The target, a Tat pathway signal sequence domain protein from Aeromicrobium: MRSSARIAAALVSTAFAVSATATGAFAQSTTVKDKASDVIAYADDNDQNGTVLGYAESIASGADLRSVTVDHGKTNVTLTIKFADLQNTTAVSVAFRPDAKKRPNRVLANTGRASGVVFDTDGEARCTVKLKTRPGRSGSIKATVKRSCLGSPDKIRVSVAAVSLGDDGRLRVDSLSKGDPRRPVYTKALKAS

The starting binder, a nanobody: QVQLQESGGGLVQAGGSLRVSCAASGRGVDPFFTAWFRQAPGKEREFLAAMDWDGSARYGDSVRGRFTISRDYAKNSVDLQLDGLRPEDTAVYYCAAYELTPWSSPEVFYMYWGQGTQVTVSS

The predicted pose of the binder on its target:
């Protein structure tokens, strides 16, 4: 009778589903995807809300993030940041926060440069970051940060903001935030392994 | 806080040159971008040049080859050399600094503008 086999398959599927839905484990890596039209242009530091760019203008800004992949390796943290259309005017700011700290380490990087810089929690430049950049449509920045430059944390949370300077002086910004990109949103904790 | 002060504007004849300076005070760390813009009456603000935190320069299409952005470390300024000036270059010239900072409030960046310096080019 196939009903027992289907019940057993359902129970096996439930066991596999429990395994597939296991929570509480800390991953080494994650990918966060972001939709187009999140780019906001700010006129000055008093412009609290900014102006939300339309779809085409967000892509053209070079700041339209599409995904961020973070891998917390034993020796290096690697980031792959993908864009709708990576421009030579695009730069990124990456914040790295251990769970216990309020102030992050930060990496600044420009499109087309071989190196970025890690700034520590006191704002002091500490290390260089190796960069690999593929400009243009579906372009990317790959950053390799020595884990020791971040204080060799057991776990990290990561936030990314992309910026570009507009011809009108507005700073065009996208981040992992769904709302205000000036309020950083961090990934889940990623354990070094 | 970064504070910006432009200087070096004035009256010049067509074909002449001026050097405008953007002095920064209140901080010793270079901003992420330092840029020059201009705005003529009734016109949109126009990008001229920017200097990235790593010393790289970028230029707007209309001024490429005529204007040169540079840093003067002794004066803690970012200067724009304006060569081959034409009457249509007449405008208020503004500098701006854009800073990404993890050390303040939750904000990712700050933007600072100077008050502007007038450049007038006579024919």
């Amino acid at each position: 009778m196939r009903s027992s086999a289907r019940i057993a398959a359902a129970l096996v599927s439930t066991a596999f589903a429990v395994s597939a839905t296991a929570t509480g484990a800390f991953a080494q890596s994650t990918t966060v995807k972001d939709k187009a039209s999140d780019v906001i242009a700010y006129a000055d530091d008093n412009d609290q809300n900014g102006t939300v760019l339309g779809y085409a203008e967000s892509i053209a800004s070079g700041a339209d993030l599409r995904s961020v992949t973070v891998d917390h390796g034993k020796t290096n943290v690697t980031l792959t940041i993908k864009f709708a259309d990576l421009q030579n005017t695009t730069a990124v700011s990456v914040a790295f926060r251990p769970d216990a700290k309020k102030r992050p380490n930060r990496v600044l990087a420009n499109t087309g440069r071989a190196s970025g810089v890690v700034f520590d929690t006191d704002g002091e430049a500490r290390c260089t970051v190796k960069l690999k950049t593929r400009p243009g449509r579906s372009g990317s920045i790959k950053a390799t940060v020595k884990r020791s430059c971040l204080g060799s944390p057991d776990k990290i949370r990561v936030s990314v903001a992309a910026v570009s300077l507009g011809d009108d002086g507005r700073l065009r910004v996208d981040s992992l935030s769904k709302g205000d990109p000036r309020r950083p949103v961090y990934t889940k904790a990623l354990k070094a392994s | 806080q970064v504070q910006l002060q432009e200087s070096g504007g004035g009256l010049v004849q067509a074909g002449g040159s001026l050097r405008v300076s953007c002095a920064a005070s209140g901080r010793g760390v270079d901003p992420f971008f330092t840029a020059w813009f201009r705005q003529a009456p009734g016109k949109e603000r126009e990008f001229l040049a920017a200097m990235d935190w790593d010393g790289s320069a970028r230029y707007g299409d209309s001024v490429r080859g005529r204007f040169t952005i540079s840093r003067d470390y002794a004066k803690n300024s970012v200067d724009l050399q304006l060569d081959g000036l034409r009457p249509e270059d007449t405008a208020v010239y503004y500098c701006a600094a854009y800073e990404l900072t993890p050390w303040s409030s939750p904000e990712v960046f700050y933007m600072y503008w100077g008050q502007g310096t007038q450049v007038t080019v006579s024919s």

The site is a set of target strands bearing the hydrophobic Leu108, Val163, Leu165 and Leu171, bordered by loops with acidic residues (Asp44, Asp45, Asp167) and basic ones (Arg113, Arg182). The nanobody meets it with all three CDRs and part of its framework. Residues are numbered sequentially along each chain, not by an antibody scheme. Every structure and binding effect here is computed, not measured.

The first variant is F32Y, in CDR1, where Phe32 rests against the target's Ala91, Leu108 and Val163. Predicted binding holds steady, and the starting design stays. Tyr32 makes no lasting contact, but new CDR3 contacts with the target's Arg106 and Ala161 may compensate.

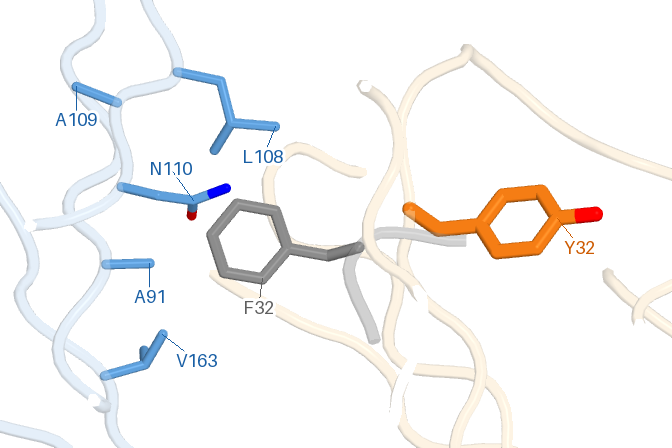
F32Y near the target's Ala91, Leu108 and Val163, with the old side chain gray, the new one orange and target residues blue. Each close-up shows one of several predicted models, with close polar atoms joined by dashes; the description keeps to bonds found in a majority of the models.

In R58H/Y110E, Arg58 of CDR2 lies against the target's Thr89, while Tyr110 of CDR3 grazes its Asp45. The modelled association is on par with the starting design, so neither is kept. His58 only brushes the target and Glu110 finds no partner, suggesting that neither original side chain contributes much in this pose.

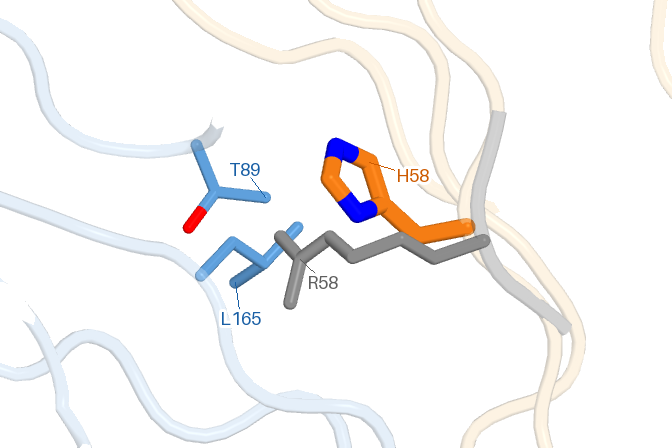
R58H beside the target's Thr89 and Leu165, with the old binder laid onto the new pose.

L100E puts a charge in CDR3, where Leu100 lightly touches the target's Ser93 and Leu108. The computed interface is plausibly less stable. Glu100 hydrogen-bonds to the target's Ser93 and forms a salt bridge with its Arg106, but the binder's Phe109 and Met111 lose some packing. That loss, or the cost of stripping water from a carboxylate, may outweigh the new bonds.

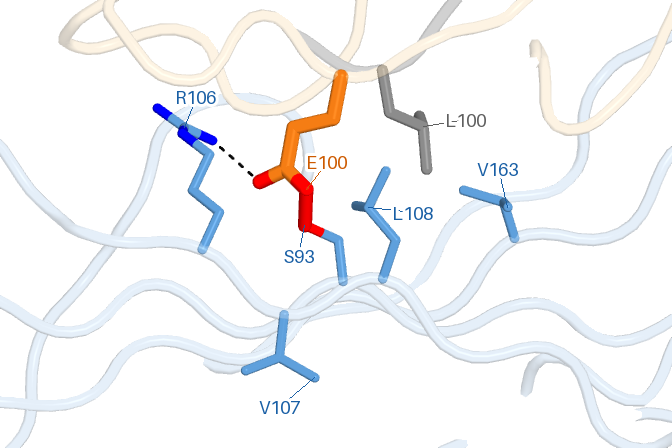
L100E among the target's Ser93, Arg106 and Leu108.

Y98W/M111L changes two CDR3 residues. Tyr98 lies against the target's Leu165 and Leu171 and hydrogen-bonds to its Gly169 backbone, while Met111 covers its Tyr42, Ala43 and Asp44. Predicted binding is lower. Trp98 retains only the target's Leu171, and Leu111 only its Asp44, so either substitution could be responsible.

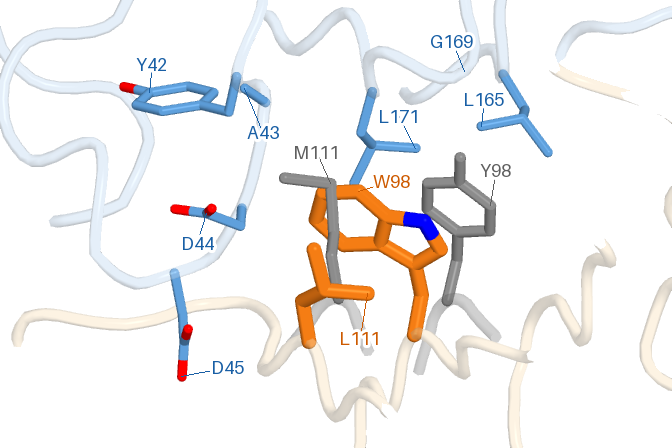
Y98W/M111L with the target's Tyr42, Asp44, Gly169 and Leu171.

Y110K replaces the tyrosine that skims the target's Asp45. The association is predicted to be favored, making this the best design so far. Lys110 forms a salt bridge with that aspartate, and the binder's Leu100 and Thr101 gain hydrogen bonds to the target's Arg106, with Thr101 also reaching its Ser93. Charge pairing is a likely reason, since glutamate here found no partner.

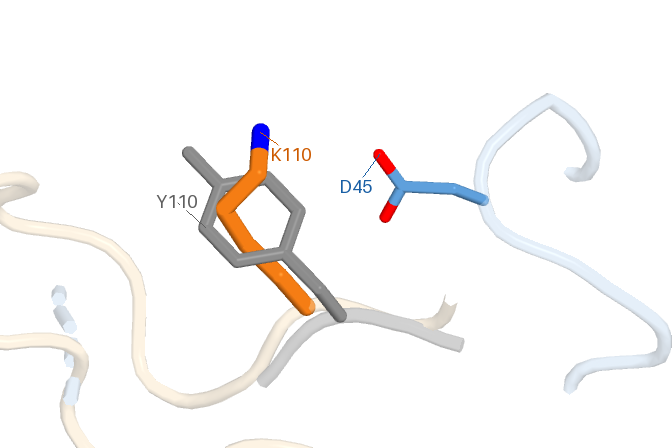
Y110K beside the target's Asp45.

F33P/D54G comes next, on top of Y110K. Phe33 in CDR1 contacts the target's Val163 and Leu171, and Asp54 in CDR2 forms a salt bridge with its Arg113. The modelled interface is plausibly more stable, and both substitutions join the best design so far. Neither new residue holds onto the target, but the pose shifts: the binder's Trp53 gains the target's Ala91 and its Phe47 gains Asp168 and Gly169, while its Phe32 loses contacts. Proline restricts a backbone and glycine frees it, so reshaped loops may seat better, though neither substitution can be credited alone.

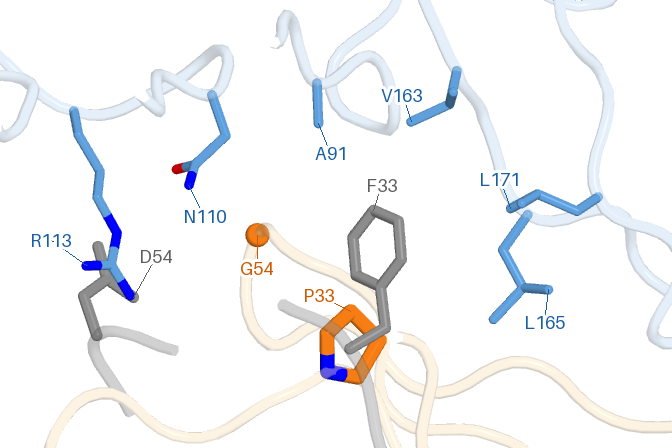
F33P/D54G with the target's Arg113, Val163 and Leu171.

Y98L/P106S alters Tyr98, still bonded to the target's Gly169 backbone, and Pro106, a CDR3 residue just touching the target's Arg182 and Pro184. Binding is predicted to fall below the best design so far. Ser106 remains peripheral, while Leu98 loses both the hydrogen bond and the target's Leu165. Position 98 is the likelier cause, though losing proline could also loosen the loop.

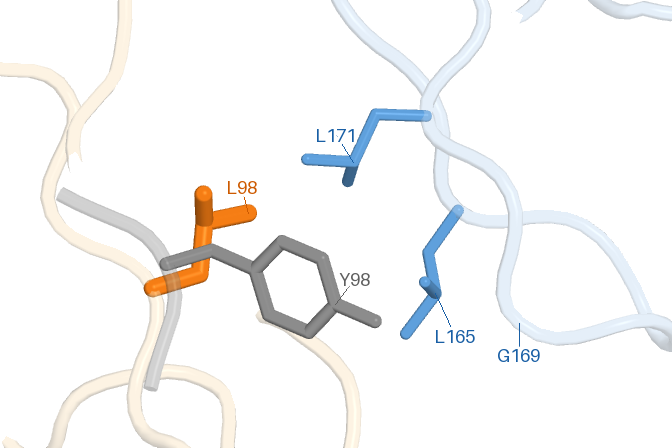
Y98L near the target's Leu165, Gly169 and Leu171.

Y98R/V108L replaces the same tyrosine along with Val108, which sits against the target's Ala161 and Arg182 and shares a backbone hydrogen bond with the latter. The computed association is strongly disfavored. Leu108 keeps valine's contacts. Arg98 bonds to the target's Ala43 and Gly169 backbones but loses its Leu165, and the binder's Glu107 loses a salt bridge to the target's Arg182. A charge may be a poor substitute for a ring beside these leucines, although the pair leaves the cause uncertain.

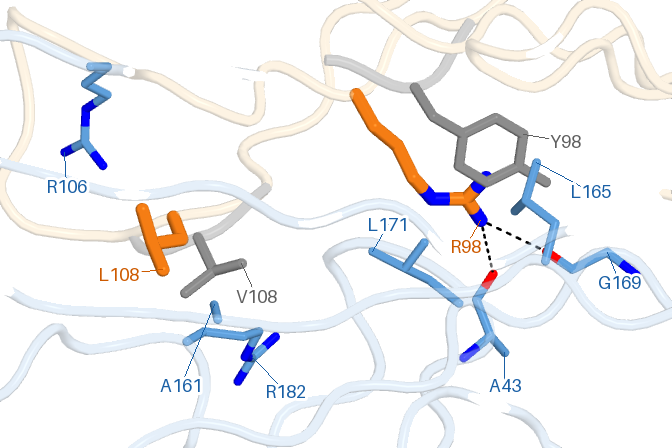
Y98R/V108L with the target's Ala43, Ala161, Gly169, Leu171 and Arg182.

D52N/R58Q removes two CDR2 charges. Asp52 only grazes the target's Thr89, while Arg58 now hydrogen-bonds to the target's Leu165 backbone and forms a salt bridge with its Asp167. The predicted interface is plausibly as stable as before, and the pair is not kept. Asn52 stays marginal, and Gln58 hydrogen-bonds to both of arginine's partners, so a neutral donor appears sufficient.

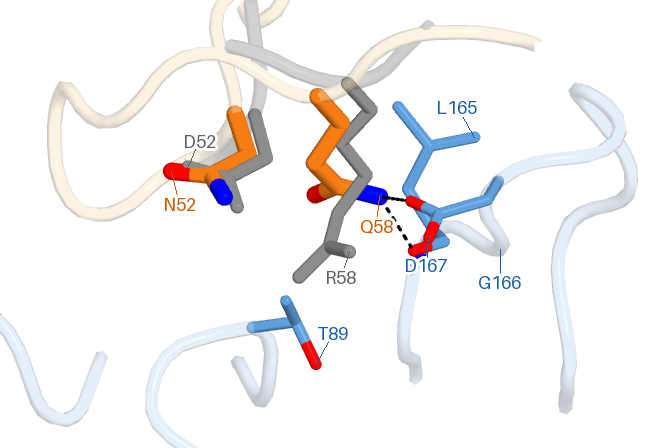
D52N/R58Q near the target's Thr89, Leu165 and Asp167.

S56A trims a CDR2 serine that has no persistent target contact in this pose. Modelled binding is level with the best design so far, which stays. Ala56 makes no contact either, so the hydroxyl seems dispensable.

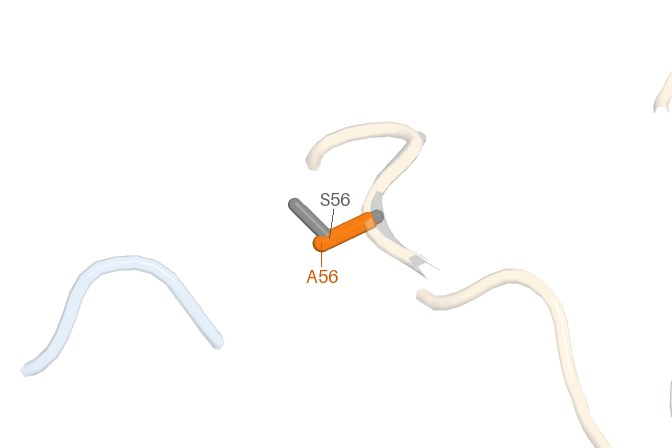
S56A, with no target residue close enough to be drawn.

T101S removes a methyl group from Thr101, which hydrogen-bonds to the target's Ser93 and, through its backbone, to the target's Arg106. The predicted association matches the best design so far, and threonine stays. Ser101 preserves both bonds and still leans on the arginine, suggesting that the methyl adds little.

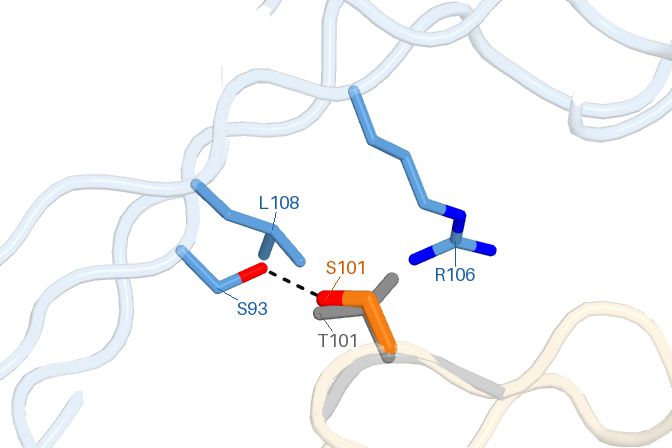
T101S with the target's Ser93 and Arg106.

R58Y puts a ring in place of the arginine bonded to the target's Leu165 and Asp167. The modelled interface is plausibly less stable. Tyr58 settles against the target's Thr89 and makes neither bond. Given the glutamine result, this pose seems to need a flexible polar side chain that reaches those partners.

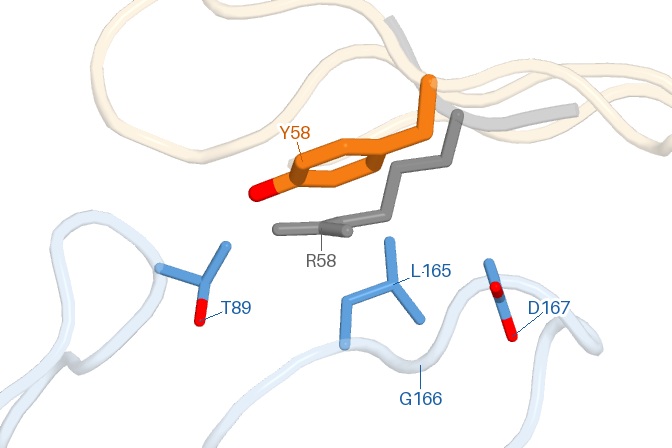
R58Y near the target's Thr89, Leu165 and Asp167.

W103Q replaces a CDR3 tryptophan resting on the target's Arg106 and Gly123. Computed binding is about the same, so the design is unchanged. Gln103 hydrogen-bonds to the target's Thr121 backbone and touches its Asp122, apparently an even trade for the ring's packing.

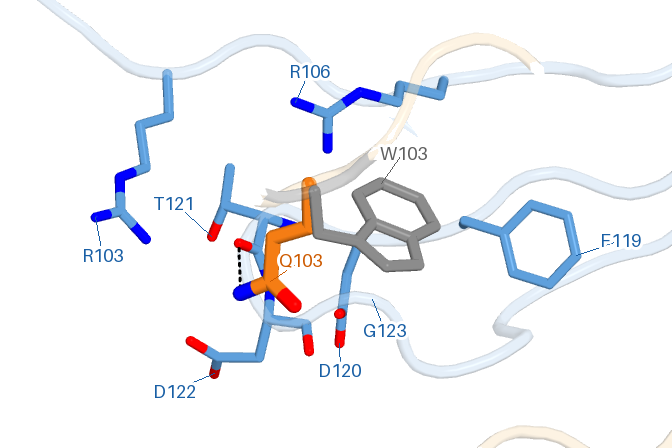
W103Q among the target's Arg106, Thr121, Asp122 and Gly123.

Y98F removes only the hydroxyl from the tyrosine bonded to the target's Gly169 backbone. The predicted association is disfavored relative to the best design so far. Phe98 keeps the target's Leu165 and Leu171 but loses the hydrogen bond, which points to the hydroxyl's value. The arginine variant kept a bond to that glycine and still fared poorly, so the ring probably matters too.

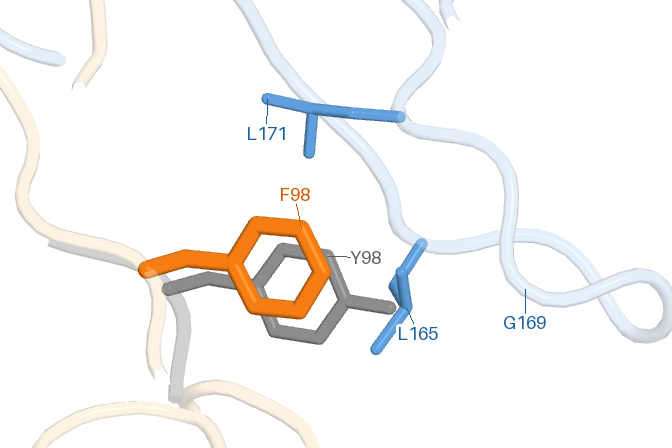
Y98F with the target's Leu165, Gly169 and Leu171.

L100V shortens Leu100, which now lies against the target's Val163. The computed interface is plausibly just as stable, and leucine stays. Val100 contacts the target's Val163 and Leu108, suggesting that a smaller hydrophobic side chain also suits this patch.

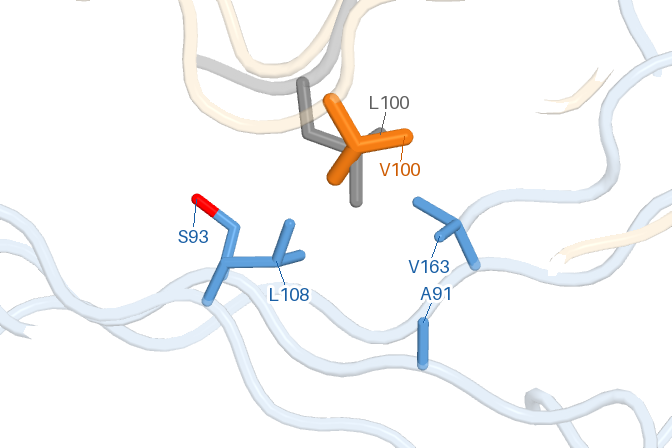
L100V beside the target's Leu108 and Val163.

D30N/M111L changes Asp30, a CDR1 residue with no regular target contact, and Met111, which lies along the target's Asp44 and Asp45 and bonds to the latter through its backbone. Predicted binding is lower. Asn30 stays clear of the target, while Leu111 keeps only its Asp44, as it did before. Branched leucine may fit this loop less well than flexible methionine, though M111L is never tested alone.

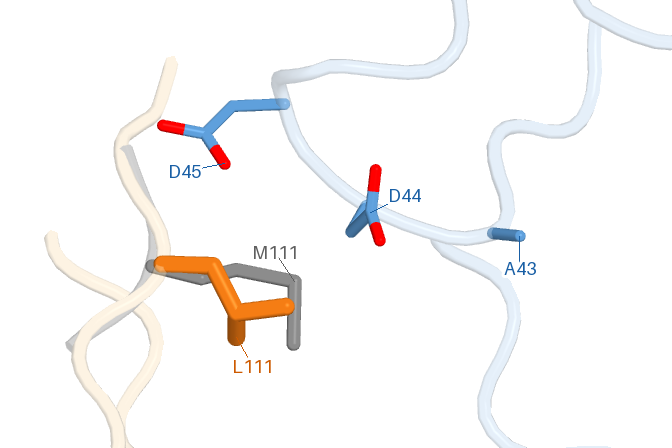
M111L beside the target's Ala43, Asp44 and Asp45.

The best design overall carries F33P/D54G/Y110K and is predicted to bind far better than the start, with a confidently modelled interface.

Its sequence: QVQLQESGGGLVQAGGSLRVSCAASGRGVDPFPTAWFRQAPGKEREFLAAMDWGGSARYGDSVRGRFTISRDYAKNSVDLQLDGLRPEDTAVYYCAAYELTPWSSPEVFKMYWGQGTQVTVSS

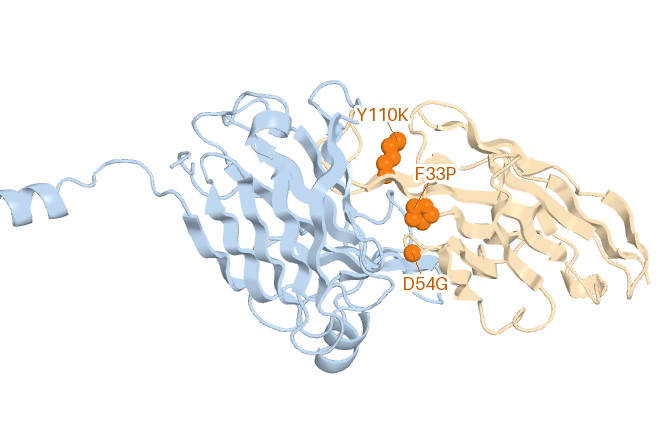
The final complex, with the target pale blue, the binder pale orange and the side chains that differ from the start as orange spheres.

The predictions favor a binder that covers the target's hydrophobic strands and hydrogen-bonds along their edges. Binder position 98 is best served by tyrosine, with its ring on the target's Leu165 and Leu171 and its hydroxyl on the Gly169 backbone. The binder's Trp53 and Phe109 supply broad aromatic packing, and its Glu107 pairs with the target's Arg182 and Arg183, though none of these is varied.

Elsewhere on the binder, the models favor a flexible hydrogen-bond donor at 58, an aliphatic side chain at 100, a small hydroxyl at 101 and, tentatively, methionine at 111. Proline at 33 and glycine at 54 help as a pair. Lysine is favored at 110, although its salt bridge is not among the final pose's main contacts. Positions 56 and 103 appear more forgiving. The changes to avoid, on these predictions, are replacing Tyr98, putting glutamate at 100 or tyrosine at 58, and probably leucine at 111.